The target is PurS from Actinomycetota, a subunit of phosphoribosylformylglycinamidine synthase, an enzyme of purine biosynthesis.

Target sequence: MRVVVSITRKDGLSDPEGATTAKALRQLGYPVGEVHFGRTITLEVDAADAAAARAAATDMCTRLLANPVIEDFTVFVSEGEAVR

The binder is a nanobody, whose three variable loops are called CDR1, CDR2 and CDR3.

Starting design: QVQLQESGGGLVQAGGSLRLSCAASGHTFSLKIAGWFRQAPGKEREFVGAILLFDGFTSYADSVKDRFTISRDNAKNTVYLEMNNLKPEDTAVYYCAAVSRYVQSYSEPGAYKYWGQGTQVTVSS

The site lies mainly on the target's β-strands, around Ser6 to Thr8 and Asp72 to Phe76, with Arg54 on a neighbouring helix. Numbering is sequential along each chain and follows no antibody scheme. All structures and binding effects here are computed, and none is measured. Each variant is compared with the parent sequence, the best design up to that point.

## Variant 1

Q: What happens on changing threonine 58 to glycine in CDR2 and tyrosine 106 to phenylalanine in CDR3?

A: The result is a predicted loss, with no reliable binding pose. The binder's Tyr106 hydrogen-bonds to target Arg54 and the Val75 backbone and packs against Phe76, while its Thr58 only grazes Phe76 and Val77. Removing the tyrosine hydroxyl may cost hydrogen bonding, but glycine could also loosen CDR2.

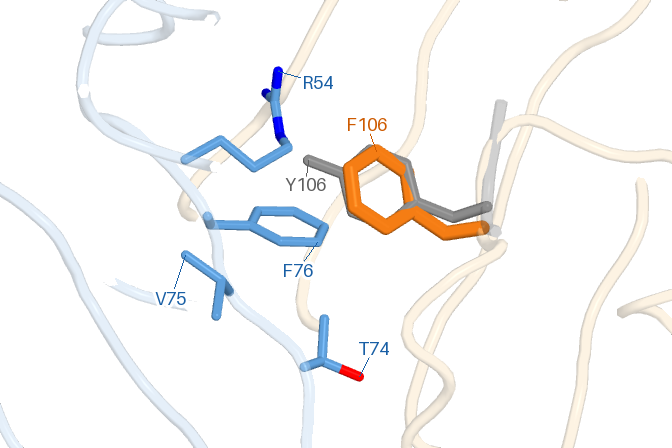
Tyrosine 106 to phenylalanine is shown near target Arg54, Val75 and Phe76, with the old side chain gray, the new one orange and target residues blue. In every panel, a dashed line is a polar contact in that particular model; the description keeps to bonds found in a majority of the models.

## Variant 2

Q: How does aspartate 55 to leucine, in CDR2, fare?

A: It outperforms the parent sequence in silico and is carried forward. The aspartate hardly reaches target Val4, Ser6 and Thr40, whereas leucine packs against Thr40. A nonpolar side chain probably suits this uncharged patch better than a carboxylate. The gain comes despite the loss of a salt bridge between the binder's framework Lys65 and target Glu79.

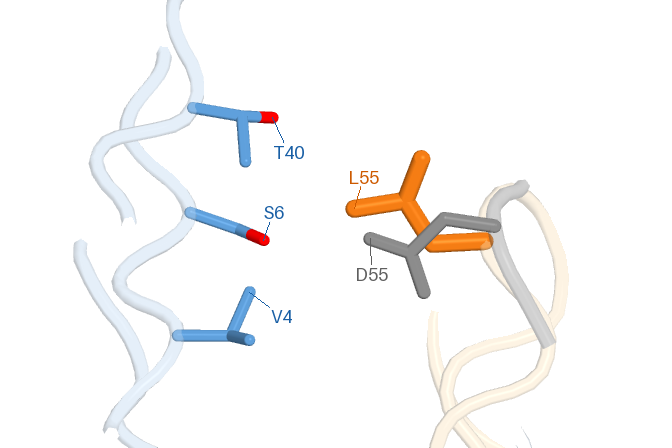
Aspartate 55 to leucine is shown beside target Val4, Ser6 and Thr40.

## Variant 3

Q: What is the effect of leucine 52 to phenylalanine, in CDR2?

A: The predicted effect is strongly negative. The binder's Leu52 rests against target Phe76, and with phenylalanine the complex cannot be modelled with confidence. Both residues are hydrophobic, so the likely problem is fit: a rigid ring may not sit where leucine does.

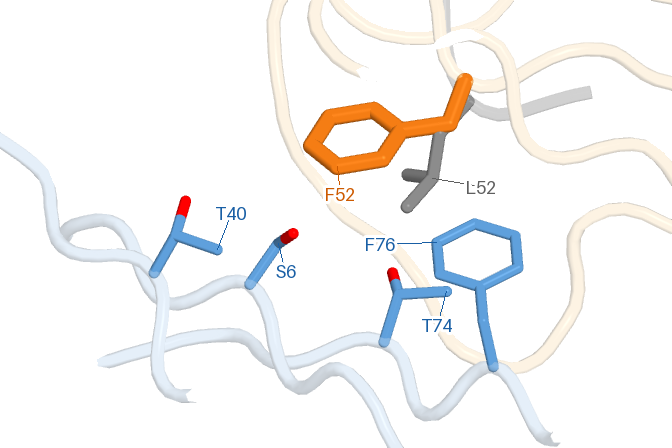
Leucine 52 to phenylalanine is shown with target Ser6, Thr40, Thr74 and Phe76.

## Variant 4

Q: How does isoleucine 33 to tyrosine, in CDR1, compare?

A: It underperforms badly in silico. The binder's Ile33 packs on target Thr74, in the middle of the site, and the tyrosine variant finds no dependable pose. A compact aliphatic group suits threonine's methyl, and a long aromatic one may crowd it.

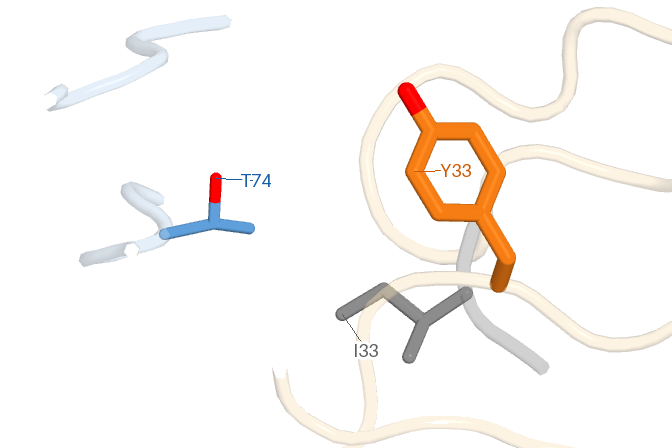
Isoleucine 33 to tyrosine is shown next to target Thr74.

## Variant 5

Q: What comes of combining isoleucine 33 to proline in CDR1 with isoleucine 51 to glycine and serine 59 to glycine in CDR2?

A: A large predicted loss follows, and the binder's placement becomes uncertain. In the parent sequence, Ile33 meets target Thr74, Ser59 lies against target Phe76, and Ile51 just brushes that ring. All three substitutions trim side chains and alter backbone freedom, so this variant cannot single out a cause.

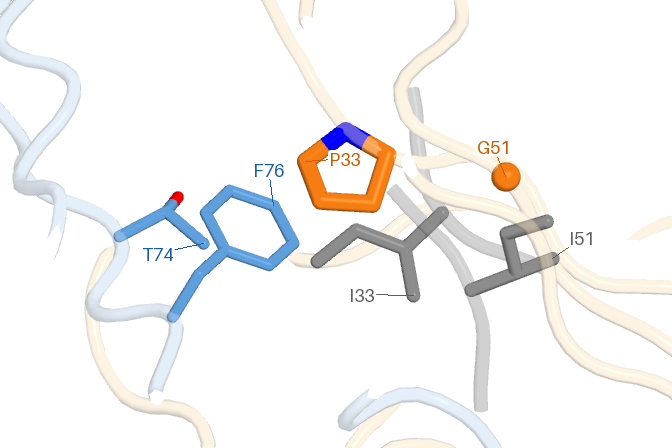
Isoleucine 33 to proline and isoleucine 51 to glycine are shown with target Thr74 and Phe76.

## Variant 6

Q: What does serine 59 to glycine do alone?

A: Its predicted effect is strongly negative, with no trustworthy pose. Small as it is, the binder's Ser59 packs on target Phe76. Glycine removes that contact surface and may make the backbone too flexible. This substitution could be enough to explain variant 5, though that does not clear the other two.

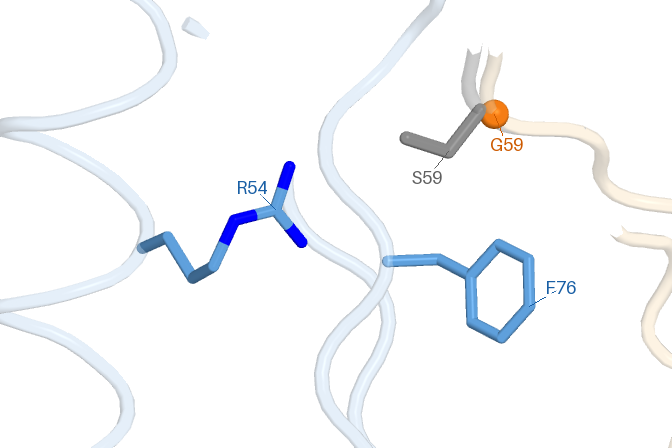
Serine 59 to glycine is shown near target Arg54 and Phe76.

## Variant 7

Q: What follows from isoleucine 33 to serine in CDR1, with glycine 56 to lysine and phenylalanine 57 to tyrosine in CDR2?

A: The variant greatly underperforms in silico and has no well-defined pose. The parent's Ile33 contacts target Thr74, its Phe57 covers target Val4, Phe76 and Ala82, and its Gly56 skims target Glu81. Added polarity at two nonpolar contacts is a plausible cause, as is losing a glycine the loop may need.

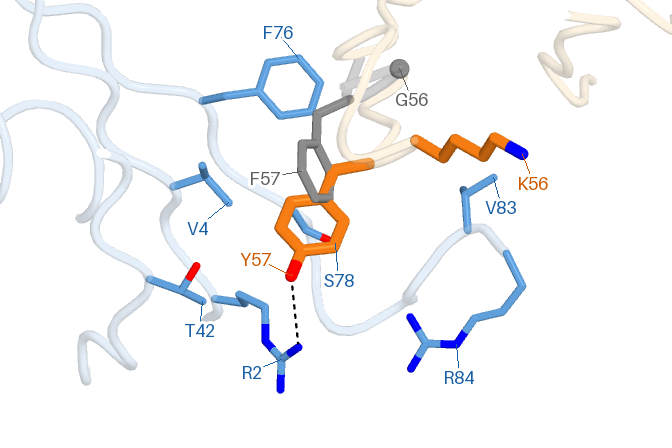
Phenylalanine 57 to tyrosine and glycine 56 to lysine are shown with target residues including Val4, Phe76 and Ser78.

## Variant 8

Q: How do leucine 55 to phenylalanine and phenylalanine 57 to lysine fare together in CDR2?

A: They bring a large predicted loss, leaving the docking unresolved. The binder's Leu55 sits on target Thr40, and its Phe57 on target Val4, Phe76 and Ala82. Lysine would put a charge on a nonpolar patch, while the ring at 55 adds bulk. Either could be responsible.

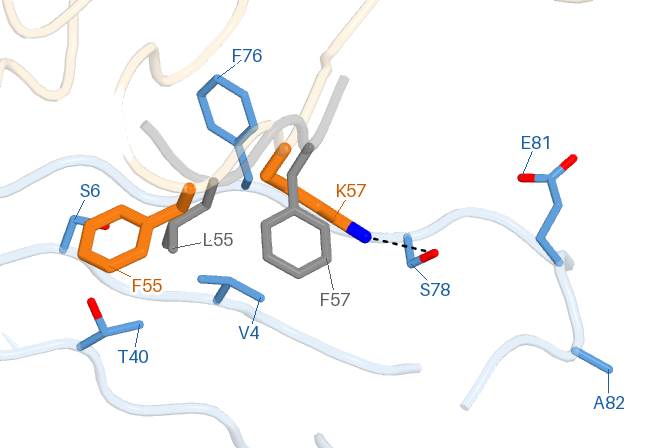
Phenylalanine 57 to lysine and leucine 55 to phenylalanine are shown with target residues including Val4, Thr40 and Phe76.

## Variant 9

Q: What happens in CDR3 with serine 100 to lysine and tyrosine 102 to proline?

A: The predicted effect is sharply negative, and no convincing complex emerges. The binder's Tyr102 spans two target strands, touching Ser6 to Thr8 and Asp72 to Phe73 and Thr74, while its Ser100 has only a glancing contact with target Asp11. Proline may lose that packing and distort the loop, although lysine's contribution is unknown.

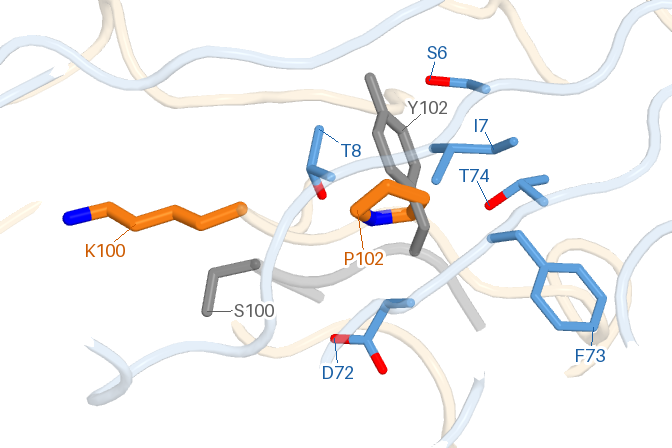
Tyrosine 102 to proline and serine 100 to lysine are shown with target Ser6, Thr8, Asp72 and Thr74.

## Variant 10

Q: What about isoleucine 51 to arginine in CDR2 with serine 100 to glycine in CDR3?

A: This pair falls far below the parent sequence in silico, with no credible pose. The binder's Ile51 and Ser100 scarcely touch target Phe76 and Asp11, respectively, so the contacts do not explain the result. One or both may support the nanobody's own shape.

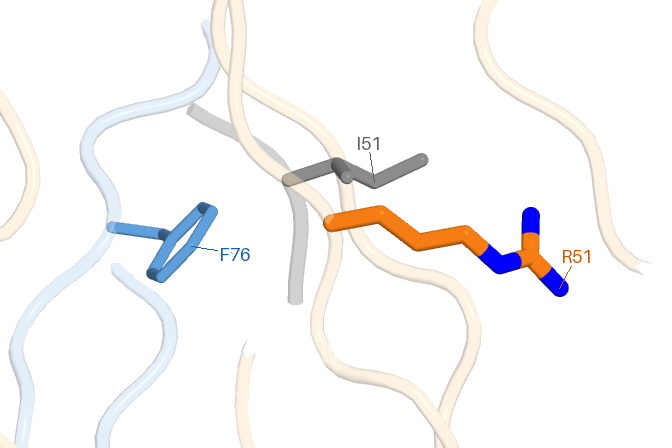
Isoleucine 51 to arginine is shown near target Phe76.

## Variant 11

Q: What does leucine 55 to phenylalanine do alone?

A: It gives a large predicted loss. Leucine packs on target Thr40, but the phenylalanine variant cannot be placed reliably. Taken with variant 2, this suggests room for a medium-sized nonpolar side chain but not a ring. It also means variant 8 says little about lysine at binder position 57.

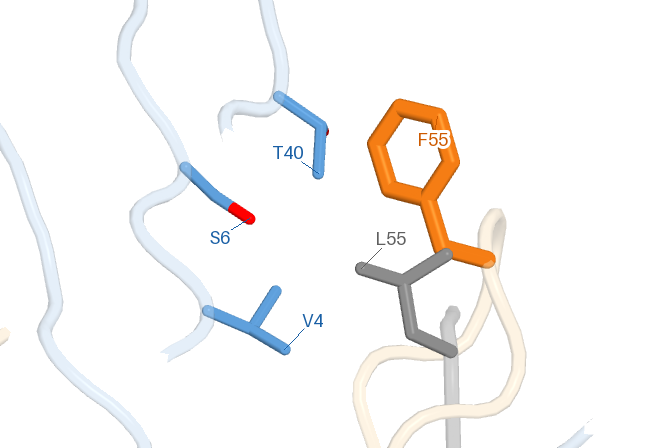
Leucine 55 to phenylalanine is shown beside target Val4, Ser6 and Thr40.

## Variant 12

Q: How does glycine 56 to histidine in CDR2 fare with tyrosine 102 to threonine in CDR3?

A: The combination underperforms heavily in silico, and its pose is in doubt. Threonine may be too short to replace the binder's Tyr102 across the target's Ser6 and Thr74 strands. The binder's Gly56 hardly meets target Glu81, but histidine could strain the loop, so the cause stays open.

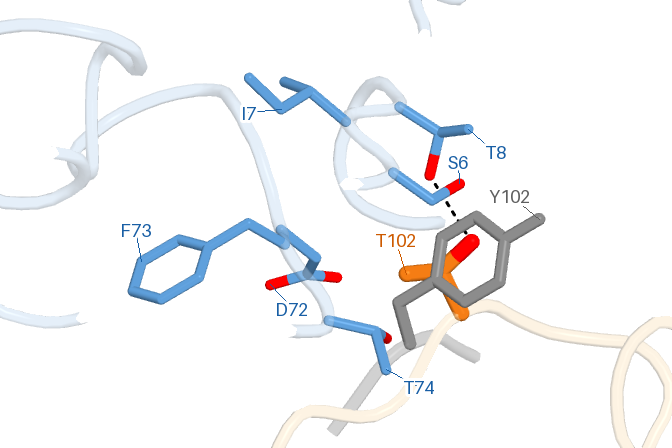
Tyrosine 102 to threonine is shown with target Ser6, Thr8, Asp72 and Thr74.

## Variant 13

Q: What is the effect of leucine 52 to isoleucine, in CDR2?

A: The predicted effect is negative, though less so than with phenylalanine, and no firm pose is found. Isoleucine matches leucine in size but branches closer to the backbone. The binder's contact with target Phe76 therefore seems to depend on shape as well as hydrophobicity.

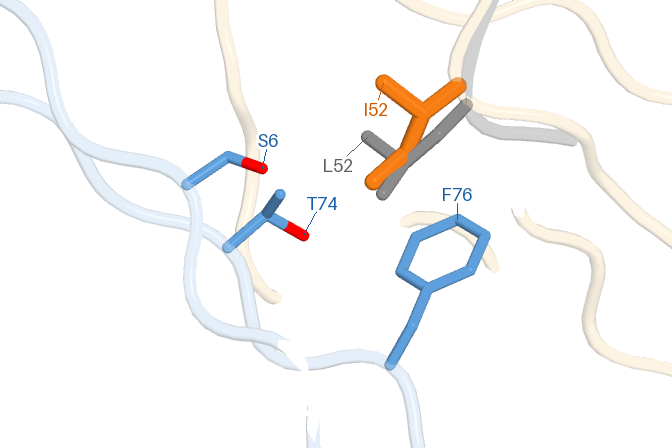
Leucine 52 to isoleucine is shown with target Ser6, Thr74 and Phe76.

## Variant 14

Q: What results from leucine 55 to asparagine and threonine 58 to glutamine in CDR2, plus tyrosine 106 to phenylalanine in CDR3?

A: The predicted loss is large, with no settled binding mode. The parent's Leu55 and Thr58 pack on target Thr40 and Glu81, respectively, and its Tyr106 hydrogen-bonds to target Arg54 and the Val75 backbone. Both variants lacking the Tyr106 hydroxyl underperform, which hints that it matters, but neither isolates it.

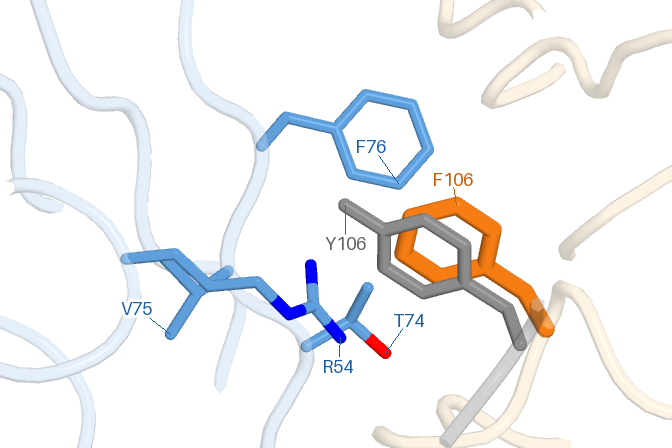
Tyrosine 106 to phenylalanine is shown with target Arg54, Thr74, Val75 and Phe76.

## Variant 15

Q: How does threonine 58 to proline in CDR2 fare with serine 107 to aspartate in CDR3?

A: The pair brings a large predicted gain and becomes the parent sequence. The binder's Ser107 has no stable target contact, whereas Asp107 forms a salt bridge with target Arg54. Proline gives up threonine's packing on target Glu81 and only grazes Phe76 and Val77.

Elsewhere, the binder's Gln104 gains a backbone hydrogen bond with target Arg54, and its Ala50 and Phe57 gain packing on target Phe76 and Val77, respectively. Its Leu55 slips off target Thr40. The new charge pair is the likeliest explanation, but neither substitution is tested alone.

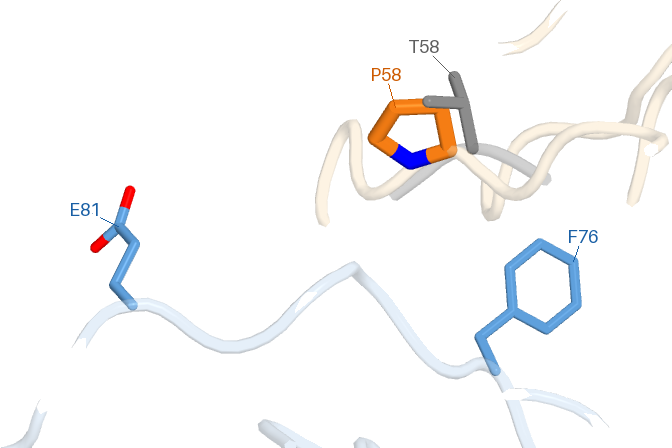
Threonine 58 to proline is shown near target Phe76 and Glu81.

## Variant 16

Q: What comes of phenylalanine 57 to valine and proline 58 to threonine in CDR2, with tyrosine 102 to leucine in CDR3?

A: The variant outperforms the parent sequence in silico and is kept. The binder's Leu102 touches the same target residues as tyrosine, suggesting that this position needs enough nonpolar bulk but no ring. Val57 keeps target Phe76 while giving up Val4, Val77 and Ser78, and Thr58 sits as lightly as proline.

The binder's Leu52 gains packing on target Thr74 and its Leu55 returns to Thr40, while its Ile33 and Tyr106 lose packing on Phe76 and Val75, respectively. Smaller side chains may let the loops settle better, but no single substitution can take the credit.

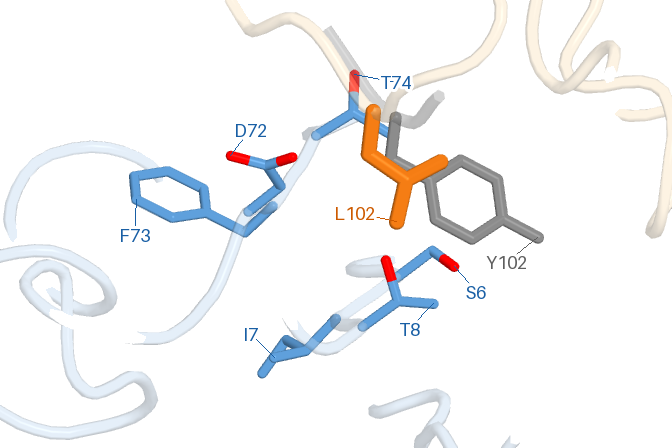
Tyrosine 102 to leucine is shown with target Ser6, Thr8, Asp72 and Thr74.

## The final design

Variant 16 is the best design overall, with a large predicted gain over the start and a moderately confident modelled interface. It carries aspartate 55 to leucine, phenylalanine 57 to valine, tyrosine 102 to leucine and serine 107 to aspartate.

Final sequence: QVQLQESGGGLVQAGGSLRLSCAASGHTFSLKIAGWFRQAPGKEREFVGAILLFLGVTSYADSVKDRFTISRDNAKNTVYLEMNNLKPEDTAVYYCAAVSRLVQSYDEPGAYKYWGQGTQVTVSS

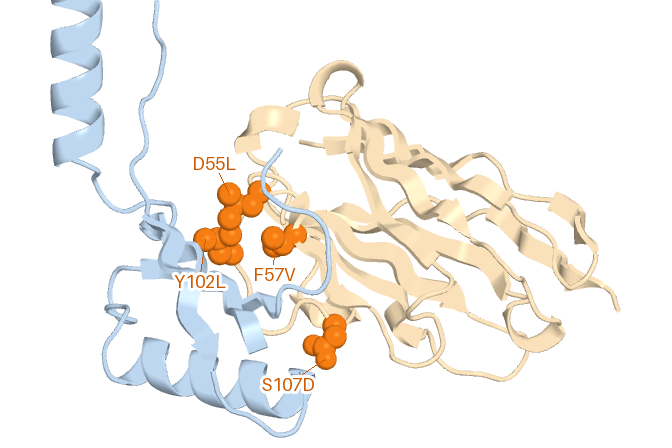
The final complex is shown with the target pale blue, the binder pale orange and side chains that differ from the start as orange spheres.

## What this target wants

The predictions favor close-fitting, mostly aliphatic side chains over the target's strands. The binder's Ala50, Leu52, Val57 and Ser59 surround target Phe76, while its Ile33 and Leu52 cover Thr74. Leucine suits position 55, against target Thr40, and position 102, across the Ser6 and Thr74 strands.

Around this core, they favor matched polar groups. The binder's Asp107 pairs with target Arg54, its Arg101 with Asp72 (despite nearby target Lys10), and its Lys65 with Glu79. The binder's Val103, Gln104 and Tyr106 make hydrogen bonds involving backbone atoms with target Thr74, Arg54 and Val75, respectively.

The single substitutions argue against tyrosine at binder position 33, phenylalanine at 52 or 55, isoleucine at 52 and glycine at 59. Combined variants suggest, less firmly, keeping Ile51, Gly56, Ser100 and Tyr106, and avoiding proline or threonine at 102.